# Designing a Helical Minibinder Against FeaR

FeaR from *Nocardia macrotermitis* is a transcriptional activator, a protein that helps turn genes on. The sequence used here may be only one domain of it.

Target sequence: MPAAVLGRRRWPANRTSRCRTLHRAFAQLEESVAAYIRRRRLEQARLDLTTSRGRPNVAEVGARWHFADSSHFIRAFKKQYGETPAQFARRN

The binder is a 66-residue minibinder, two helices joined by a loop.

Starting binder sequence: DDEDDFDRFLRELYRYFQERLRRYLAEQRRELEAAGLSPAEVEEELEERAERAKSSYRREVREEFQ

Co-folded model of the target and the binder:
């Protein structure tokens, strides 16, 4: 054990250590993987609302990006952008 | 159609994840070298971190879109 104690060998990983390492790998993103995925889905949904050529269908946009229902989509969108999908679409 | 767009989105998402992971591992390499690990120890540690991150990423995606 002396050489391993002196830090010249790979640290034995356990579940807690490996979870911390993953979080450090994503520290530059300042978010968890799940949050990152959700943010990217909302970005795509926002683009759909921007390029809509008529009245945007909030339910269809939410479903396209696999949100559980319109309520979940609307809340997530408002949390990320500060306004509802309908409010955002109106500006375009 | 919509499923093709979603598949393209998932591939793009993974590409971004891989790029972020690559940059992070480059920083970790410098830290491990500064800590005195041998080149073989550095490569082994980075490979383990990469595989754990990829496995965790796949699990998170699967759970999000099950």

Both the structures and the effects on binding described here are computed estimates; none has been tested in the laboratory.

The target site has two characters. One is greasy and aromatic: F26, V33, Y36, I37 and W65. The other is strongly basic: R18, R24, R38, R40, R41 and R64. The starting binder met the first with side chains such as F6, F9, L13, F17 and F65, and the second with acids, pairing E12 with the target's R40 and E64 with its R41. Each design below changed the running best, and each swap can be guessed at before reading on.

## E3->K with L13->Y

E3, in the binder's leading loop, only grazed the target's H66. L13, in helix 1, sat against Y36, I37 and R40. The pair of swaps was computed to be unfavorable, so the starting design remained the running best. The new side chains could not be placed reliably. One possible reason is that tyrosine was too bulky for leucine's place, but the two effects cannot be separated.

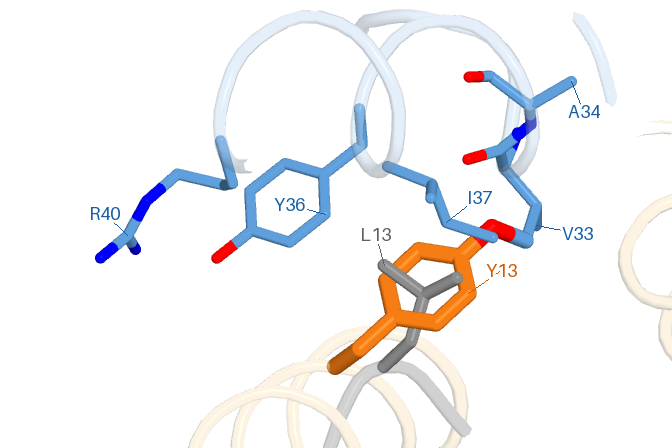
Close-up of L13->Y, with the old side chain in gray, the new one in orange and the target's V33, A34, Y36, I37 and R40 in blue. Each close-up shows one of several predicted models, with close polar atoms joined by dashes; only those that persist from model to model count as bonds in the text.

## A53->L with E64->D

Both residues lie in helix 2. A53 had no steady contact, while E64 packed against the target's I37 and formed a salt bridge with R41. Together the swaps were predicted to be deleterious, and the running best stayed put. No dependable pose emerged. Aspartate keeps the negative charge but is shorter, so it may have reached R41 less well; L53 could also have contributed.

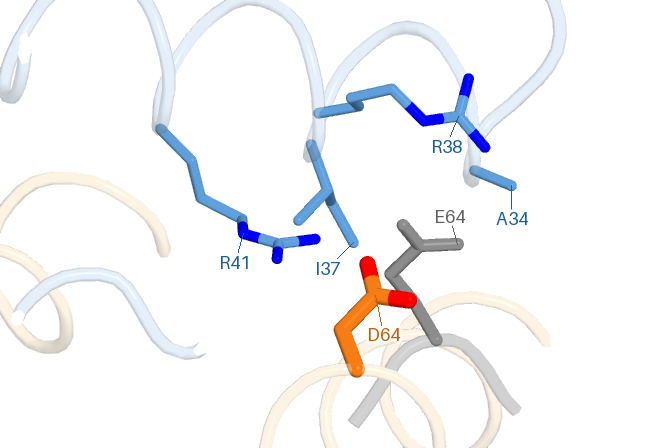
Close-up of E64->D beside the target's A34, I37, R38 and R41.

## Y24->K

Y24, in helix 1, rested on the target's A25. Replacing it with lysine was computed to be unfavorable, and the swap was not kept. The new contacts could not be read with confidence. Lysine brings a positive charge and no aromatic ring, probably a poor exchange on a surface already rich in arginine.

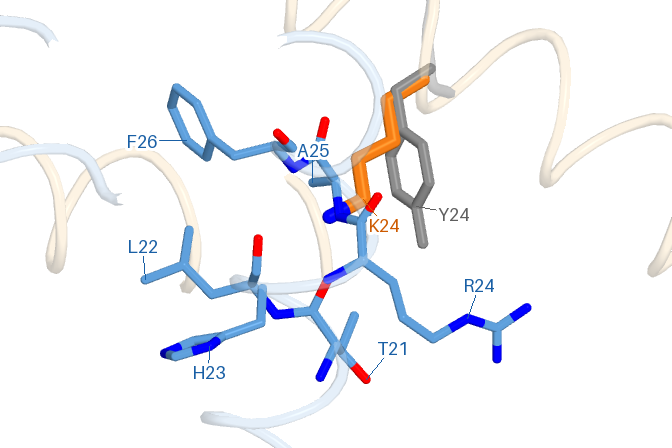
Close-up of Y24->K, the variant laid onto the earlier design's pose, with the target's T21, L22, H23, R24, A25 and F26.

## F6->L with E12->D

F6, near the start of helix 1, covered the target's W65 and H66; E12, two turns further on, held R40 in a salt bridge. This double swap was predicted to be deleterious, leaving the running best unchanged. Again the model offered no reliable pose. Losing an aromatic ring beside W65 and shortening the acid facing R40 are both plausible causes, and nothing here separates them.

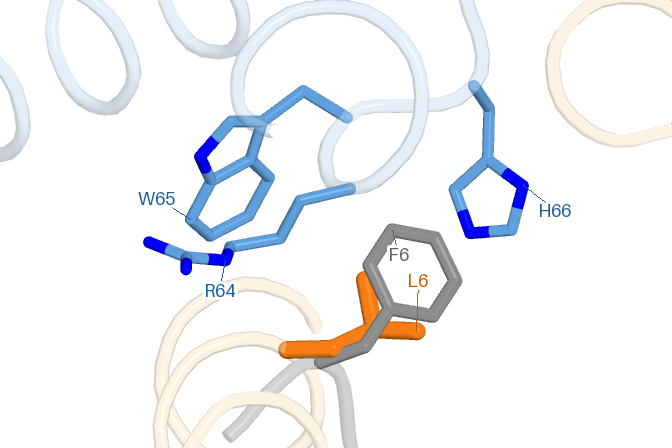
Close-up of F6->L with the target's R64, W65 and H66.

## D5->P with R52->A

Neither residue had a steady contact: D5 stood near the start of helix 1, R52 in helix 2. The combination was computed to be favorable and became the running best. P5 now packed on the target's W65, and F9 gained I37, although D2 lost its salt bridge with R64. A nonpolar proline suits a tryptophan better than a charged aspartate does, which may have helped. A52 still touched nothing steadily, and its share of the gain is unknown.

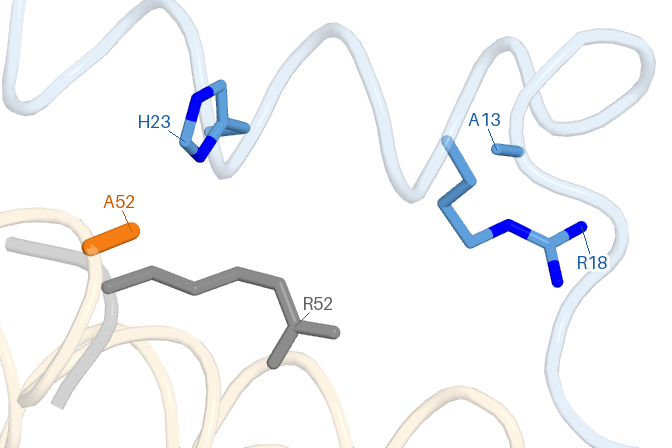
Close-up of R52->A and the nearest target residues, A13, R18 and H23.

## F65->N

F65, near the end of helix 2, packed on the target's I37, R41 and H66. Asparagine in its place was predicted to be deleterious, so F65 stayed. N65 only brushed R41, the pose shifted, and F9 let go of both R41 and W65. A small polar side chain probably could not replace phenylalanine's greasy contact. A new hydrogen bond from D4 to H66 did not make up for it.

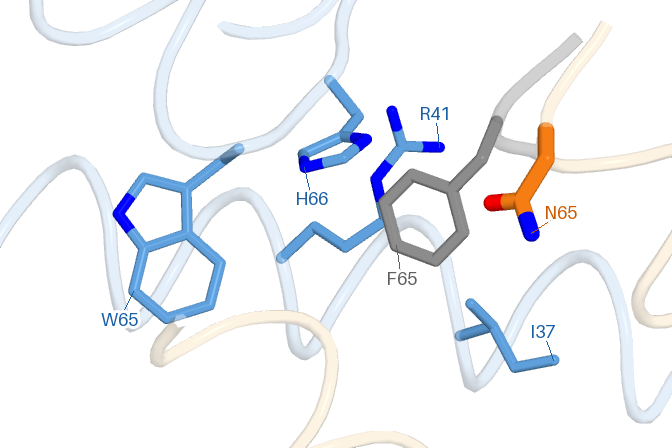
Close-up of F65->N with the target's I37, R41, W65 and H66.

## R49->Y

R49, in helix 2, made only faint contact with the target's C19 and H23. The swap to tyrosine was computed to be unfavorable and was set aside. Y49 did find partners, a hydrogen bond to W11 and packing on R18, but the pose moved, and R20 exchanged its hydrogen bond to the backbone of the target's E31 for one to the backbone of A25. These contacts alone do not explain the result: more local contact did not mean a better prediction.

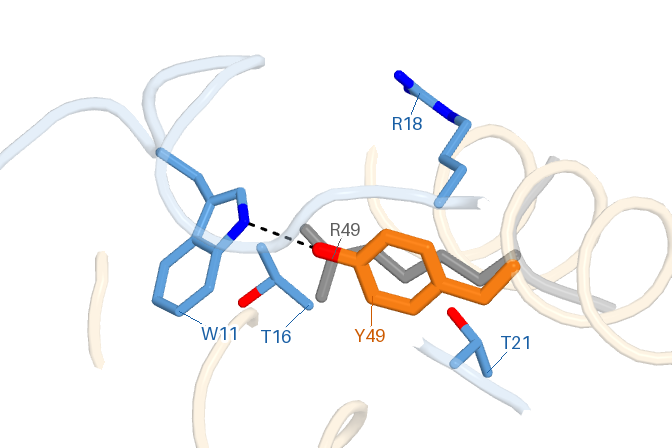
Close-up of R49->Y, the old binder laid onto the new pose, with the target's W11, T16, R18 and T21.

## E12->Q with R49->Q

Here E12 again began in its salt bridge with the target's R40, and R49 in its faint contact with C19 and H23. The pair was predicted to be deleterious, and neither swap was carried forward. Q49 packed on T21, but Q12 had no steady contact. Glutamine has no charge to offer R40, a likely part of the loss, though R49->Q could have contributed too.

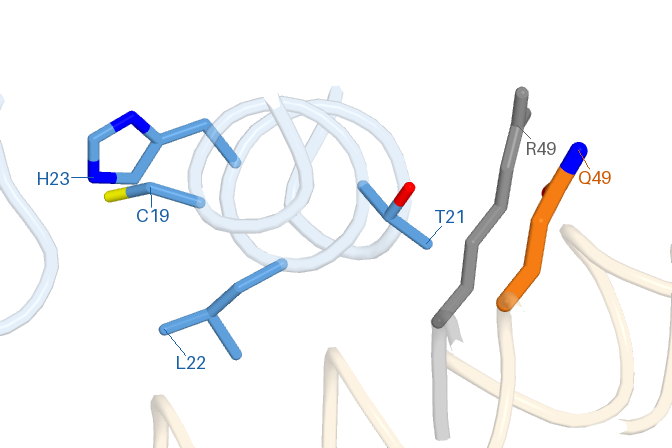
Close-up of R49->Q with the target's C19, T21, L22 and H23.

## F6->N with E48->W

F6 still packed on the target's W65 and H66, while E48, in helix 2, had no steady contact. The double swap was computed to be strongly unfavorable, and the running best held. No trustworthy pose came out. Polar asparagine was probably a poor substitute for an aromatic ring next to W65; what W48 did cannot be told.

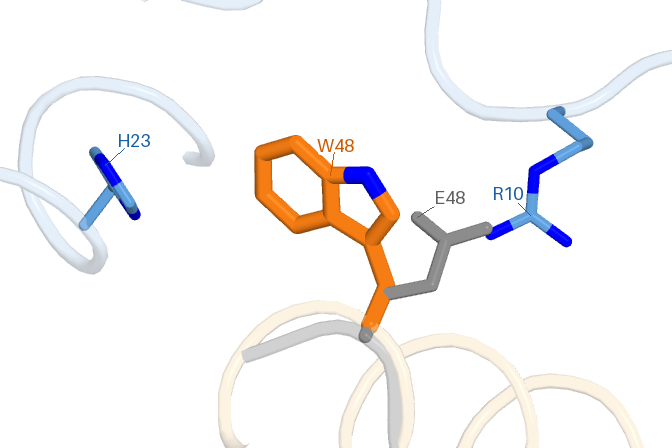
Close-up of E48->W, the variant laid onto the earlier design's pose, with the target's R10 and H23.

## L13->G

In the running best, L13 packed on the target's Y36 and I37. Cutting it back to glycine was predicted to be deleterious, so leucine remained. G13 merely skimmed V33, Y36 and I37, and nearby F6 lost W65. With no side chain, glycine leaves little to cover this greasy surface, which is the likely reason.

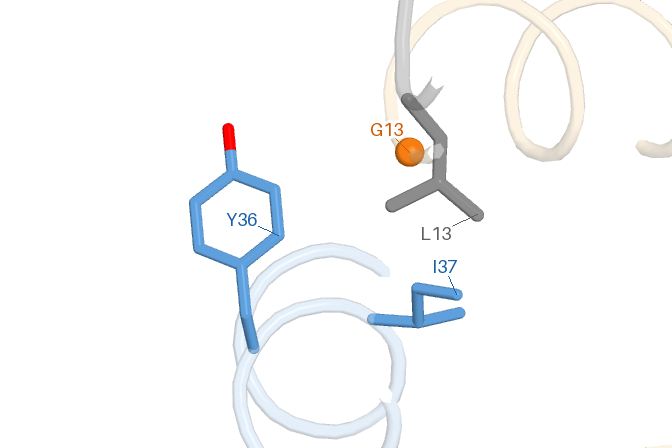
Close-up of L13->G with the target's Y36 and I37.

## E64->K

By now E64 packed on the target's I37 and formed salt bridges with both R38 and R41. Reversing its charge was computed to be strongly unfavorable, and the swap was dropped. The pose could not be trusted in detail, but lysine would probably repel the two arginines that glutamate had attracted.

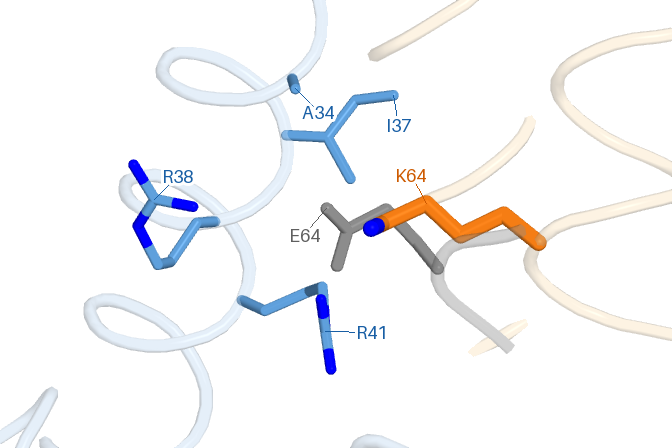
Close-up of E64->K with the target's A34, I37, R38 and R41.

## F9->L

F9, in helix 1, packed on the target's I37, R40, R41 and W65. Its swap to leucine was predicted to be beneficial, and the design became the running best. L9 kept all four contacts. Around it, F6 gained R41, L13 gained V33, and Y16 formed a hydrogen bond to the backbone of the target's E31, while E64 gave up I37. A smaller nonpolar side chain may simply have let its neighbors settle closer.

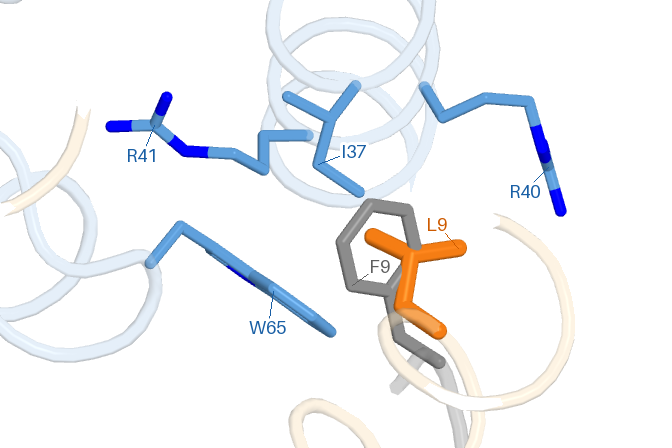
Close-up of F9->L with the target's I37, R40, R41 and W65.

## L9->M with Q28->E

L9 held the four contacts just described; the binder's Q28, late in helix 1, hardly met the target's H23 and R24. Together these swaps were computed to be strongly unfavorable, and L9 and Q28 were retained. M9 lost I37, E28 found no steady partner, and in the shifted pose E12 lost its salt bridge with R40. That lost charge pairing may account for part of the drop, but neither swap can be blamed alone.

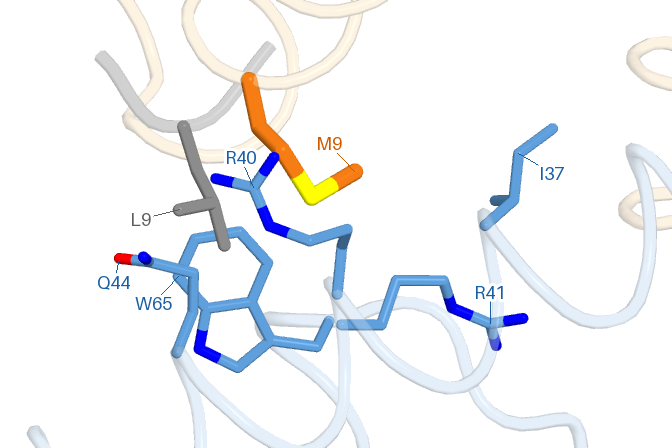
Close-up of L9->M with the target's I37, R40, R41, Q44 and W65.

## E27->R with Y57->F

E27, in helix 1, formed a salt bridge with the target's R24, and Y57, in helix 2, packed on V33. The pair was predicted to be strongly deleterious; the running best was kept. F57 held V33 and added L22, but R27 only grazed R24, and L9 and L13 each lost a contact as the pose moved. Placing arginine opposite arginine is the likelier fault, though the two swaps were not tested apart.

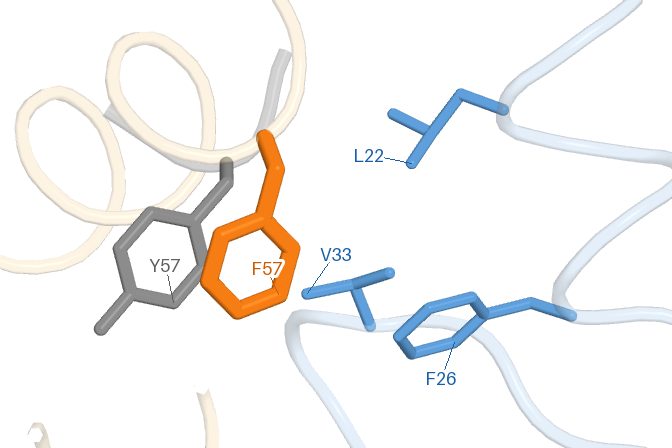
Close-up of Y57->F with the target's L22, F26 and V33.

## L9->S with R20->L

L9 still covered I37, R40, R41 and W65. R20, midway along helix 1, packed on the target's F26 and hydrogen-bonded to the backbone of E31. Making both swaps was computed to be strongly unfavorable, so neither went forward. No clear pose resulted. Serine is small and polar where a greasy side chain had been, and leucine cannot form R20's hydrogen bond; either loss could matter.

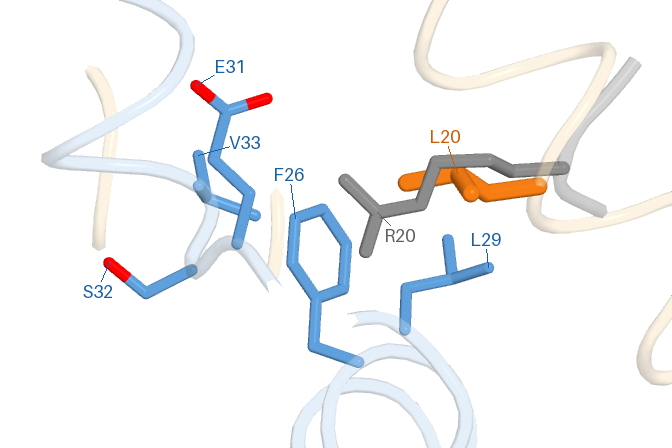
Close-up of R20->L with the target's F26, L29, E31, S32 and V33.

## L13->I with R20->K

L13 packed on the target's V33, Y36 and I37, and R20 had the contacts described above. This combination was predicted to be beneficial and became the running best. I13 packed on Y36, I37 and R40. K20 hydrogen-bonded to the target's Q28 and packed on L29, and F17 gained L29, V33 and Y36. Both swaps were conservative, one keeping a greasy side chain and the other a positive charge, which may be why the interface could readjust. The credit stays shared.

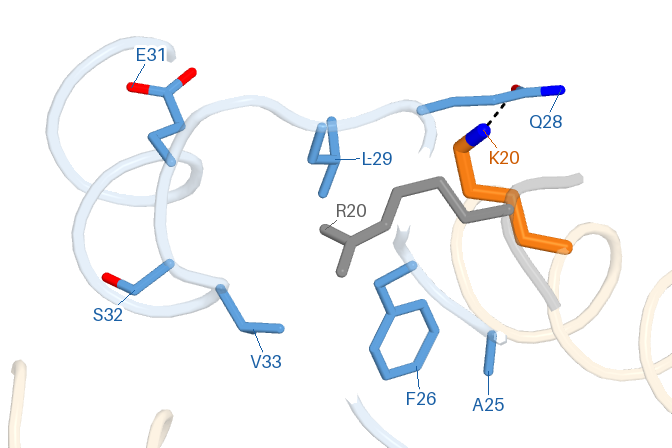
Close-up of R20->K with the target's A25, F26, Q28, L29, E31, S32 and V33.

## E44->R

E44, in helix 2, had no steady contact with the target. Its swap to arginine was predicted to be neutral, and the running best was left as it was. R44 touched nothing steadily either, which fits a position away from the interface.

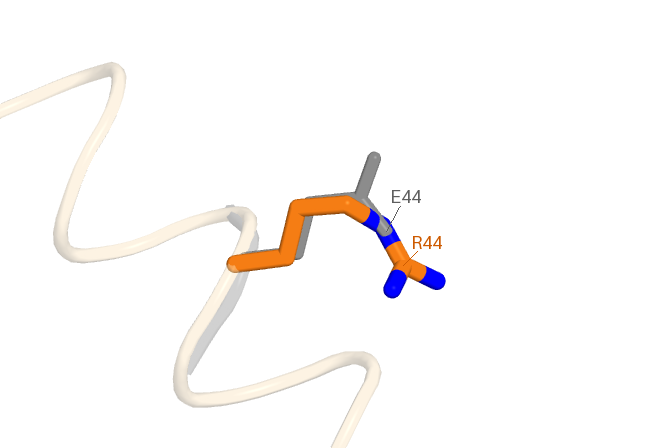
Close-up of E44->R, the old binder laid onto the new pose, with no target residue near enough to be drawn.

## Y16->F with Y57->H

Y16 packed on the target's Y36, and Y57 on V33. Changing both was computed to be strongly unfavorable, and both tyrosines stayed. F16 still packed on Y36, but H57 barely met V33, and F17 lost L29, V33 and Y36 as the pose shifted. The loss of greasy contact around F17 is a likely cause; which swap set it off is unclear.

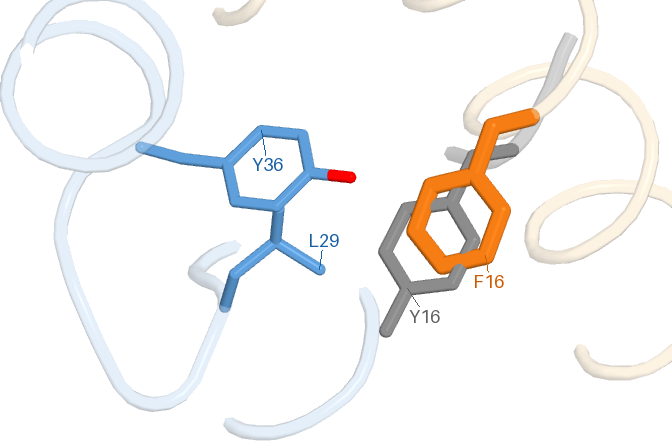
Close-up of Y16->F with the target's L29 and Y36.

## The final design

The overall best was the design that introduced I13 and K20. It also carried P5, A52 and L9, and its predicted binding was far better than the start's.

Final binder sequence: DDEDPFDRLLREIYRYFQEKLRRYLAEQRRELEAAGLSPAEVEEELEERAEAAKSSYRREVREEFQ

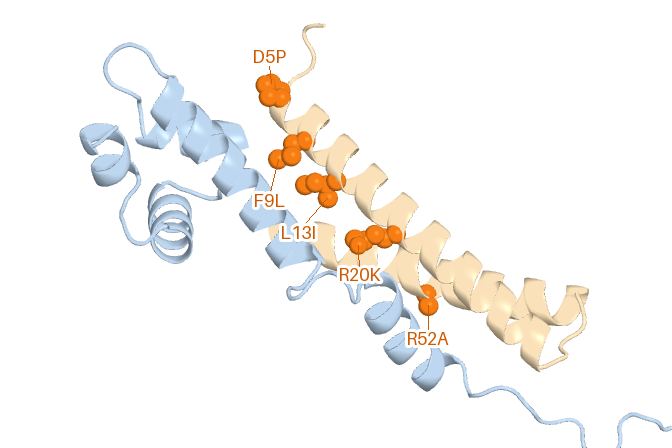
The whole final complex, with the target in pale blue, the binder in pale orange and the side chains that differ from the start as orange spheres.

## What this target wants from a binder

The predictions favor a greasy face on helix 1. Position 9 did best with leucine: it improved on phenylalanine by itself, while methionine and serine fared badly, each alongside another swap. Position 13 calls for a nonpolar side chain with some bulk, since glycine alone was harmful; isoleucine did well, but only together with K20. Aromatic rings look valuable at 24 and 65, where lysine and asparagine, tested singly, did worse. F6, Y16 and Y57 also appear worth keeping, though their replacements were always tested in pairs.

Acids should face the target's arginines. The clearest case is E64 near R38 and R41, where lysine alone was strongly deleterious. E12 opposite R40 and E27 opposite R24 follow the same logic with less certainty. At position 20, lysine could stand in for arginine, at least beside I13.

What to avoid, then, is positive charge facing those arginines and small or polar side chains on the greasy patch. New contacts are not proof of progress either, as R49->Y showed. Position 44, clear of the interface, seems free to vary.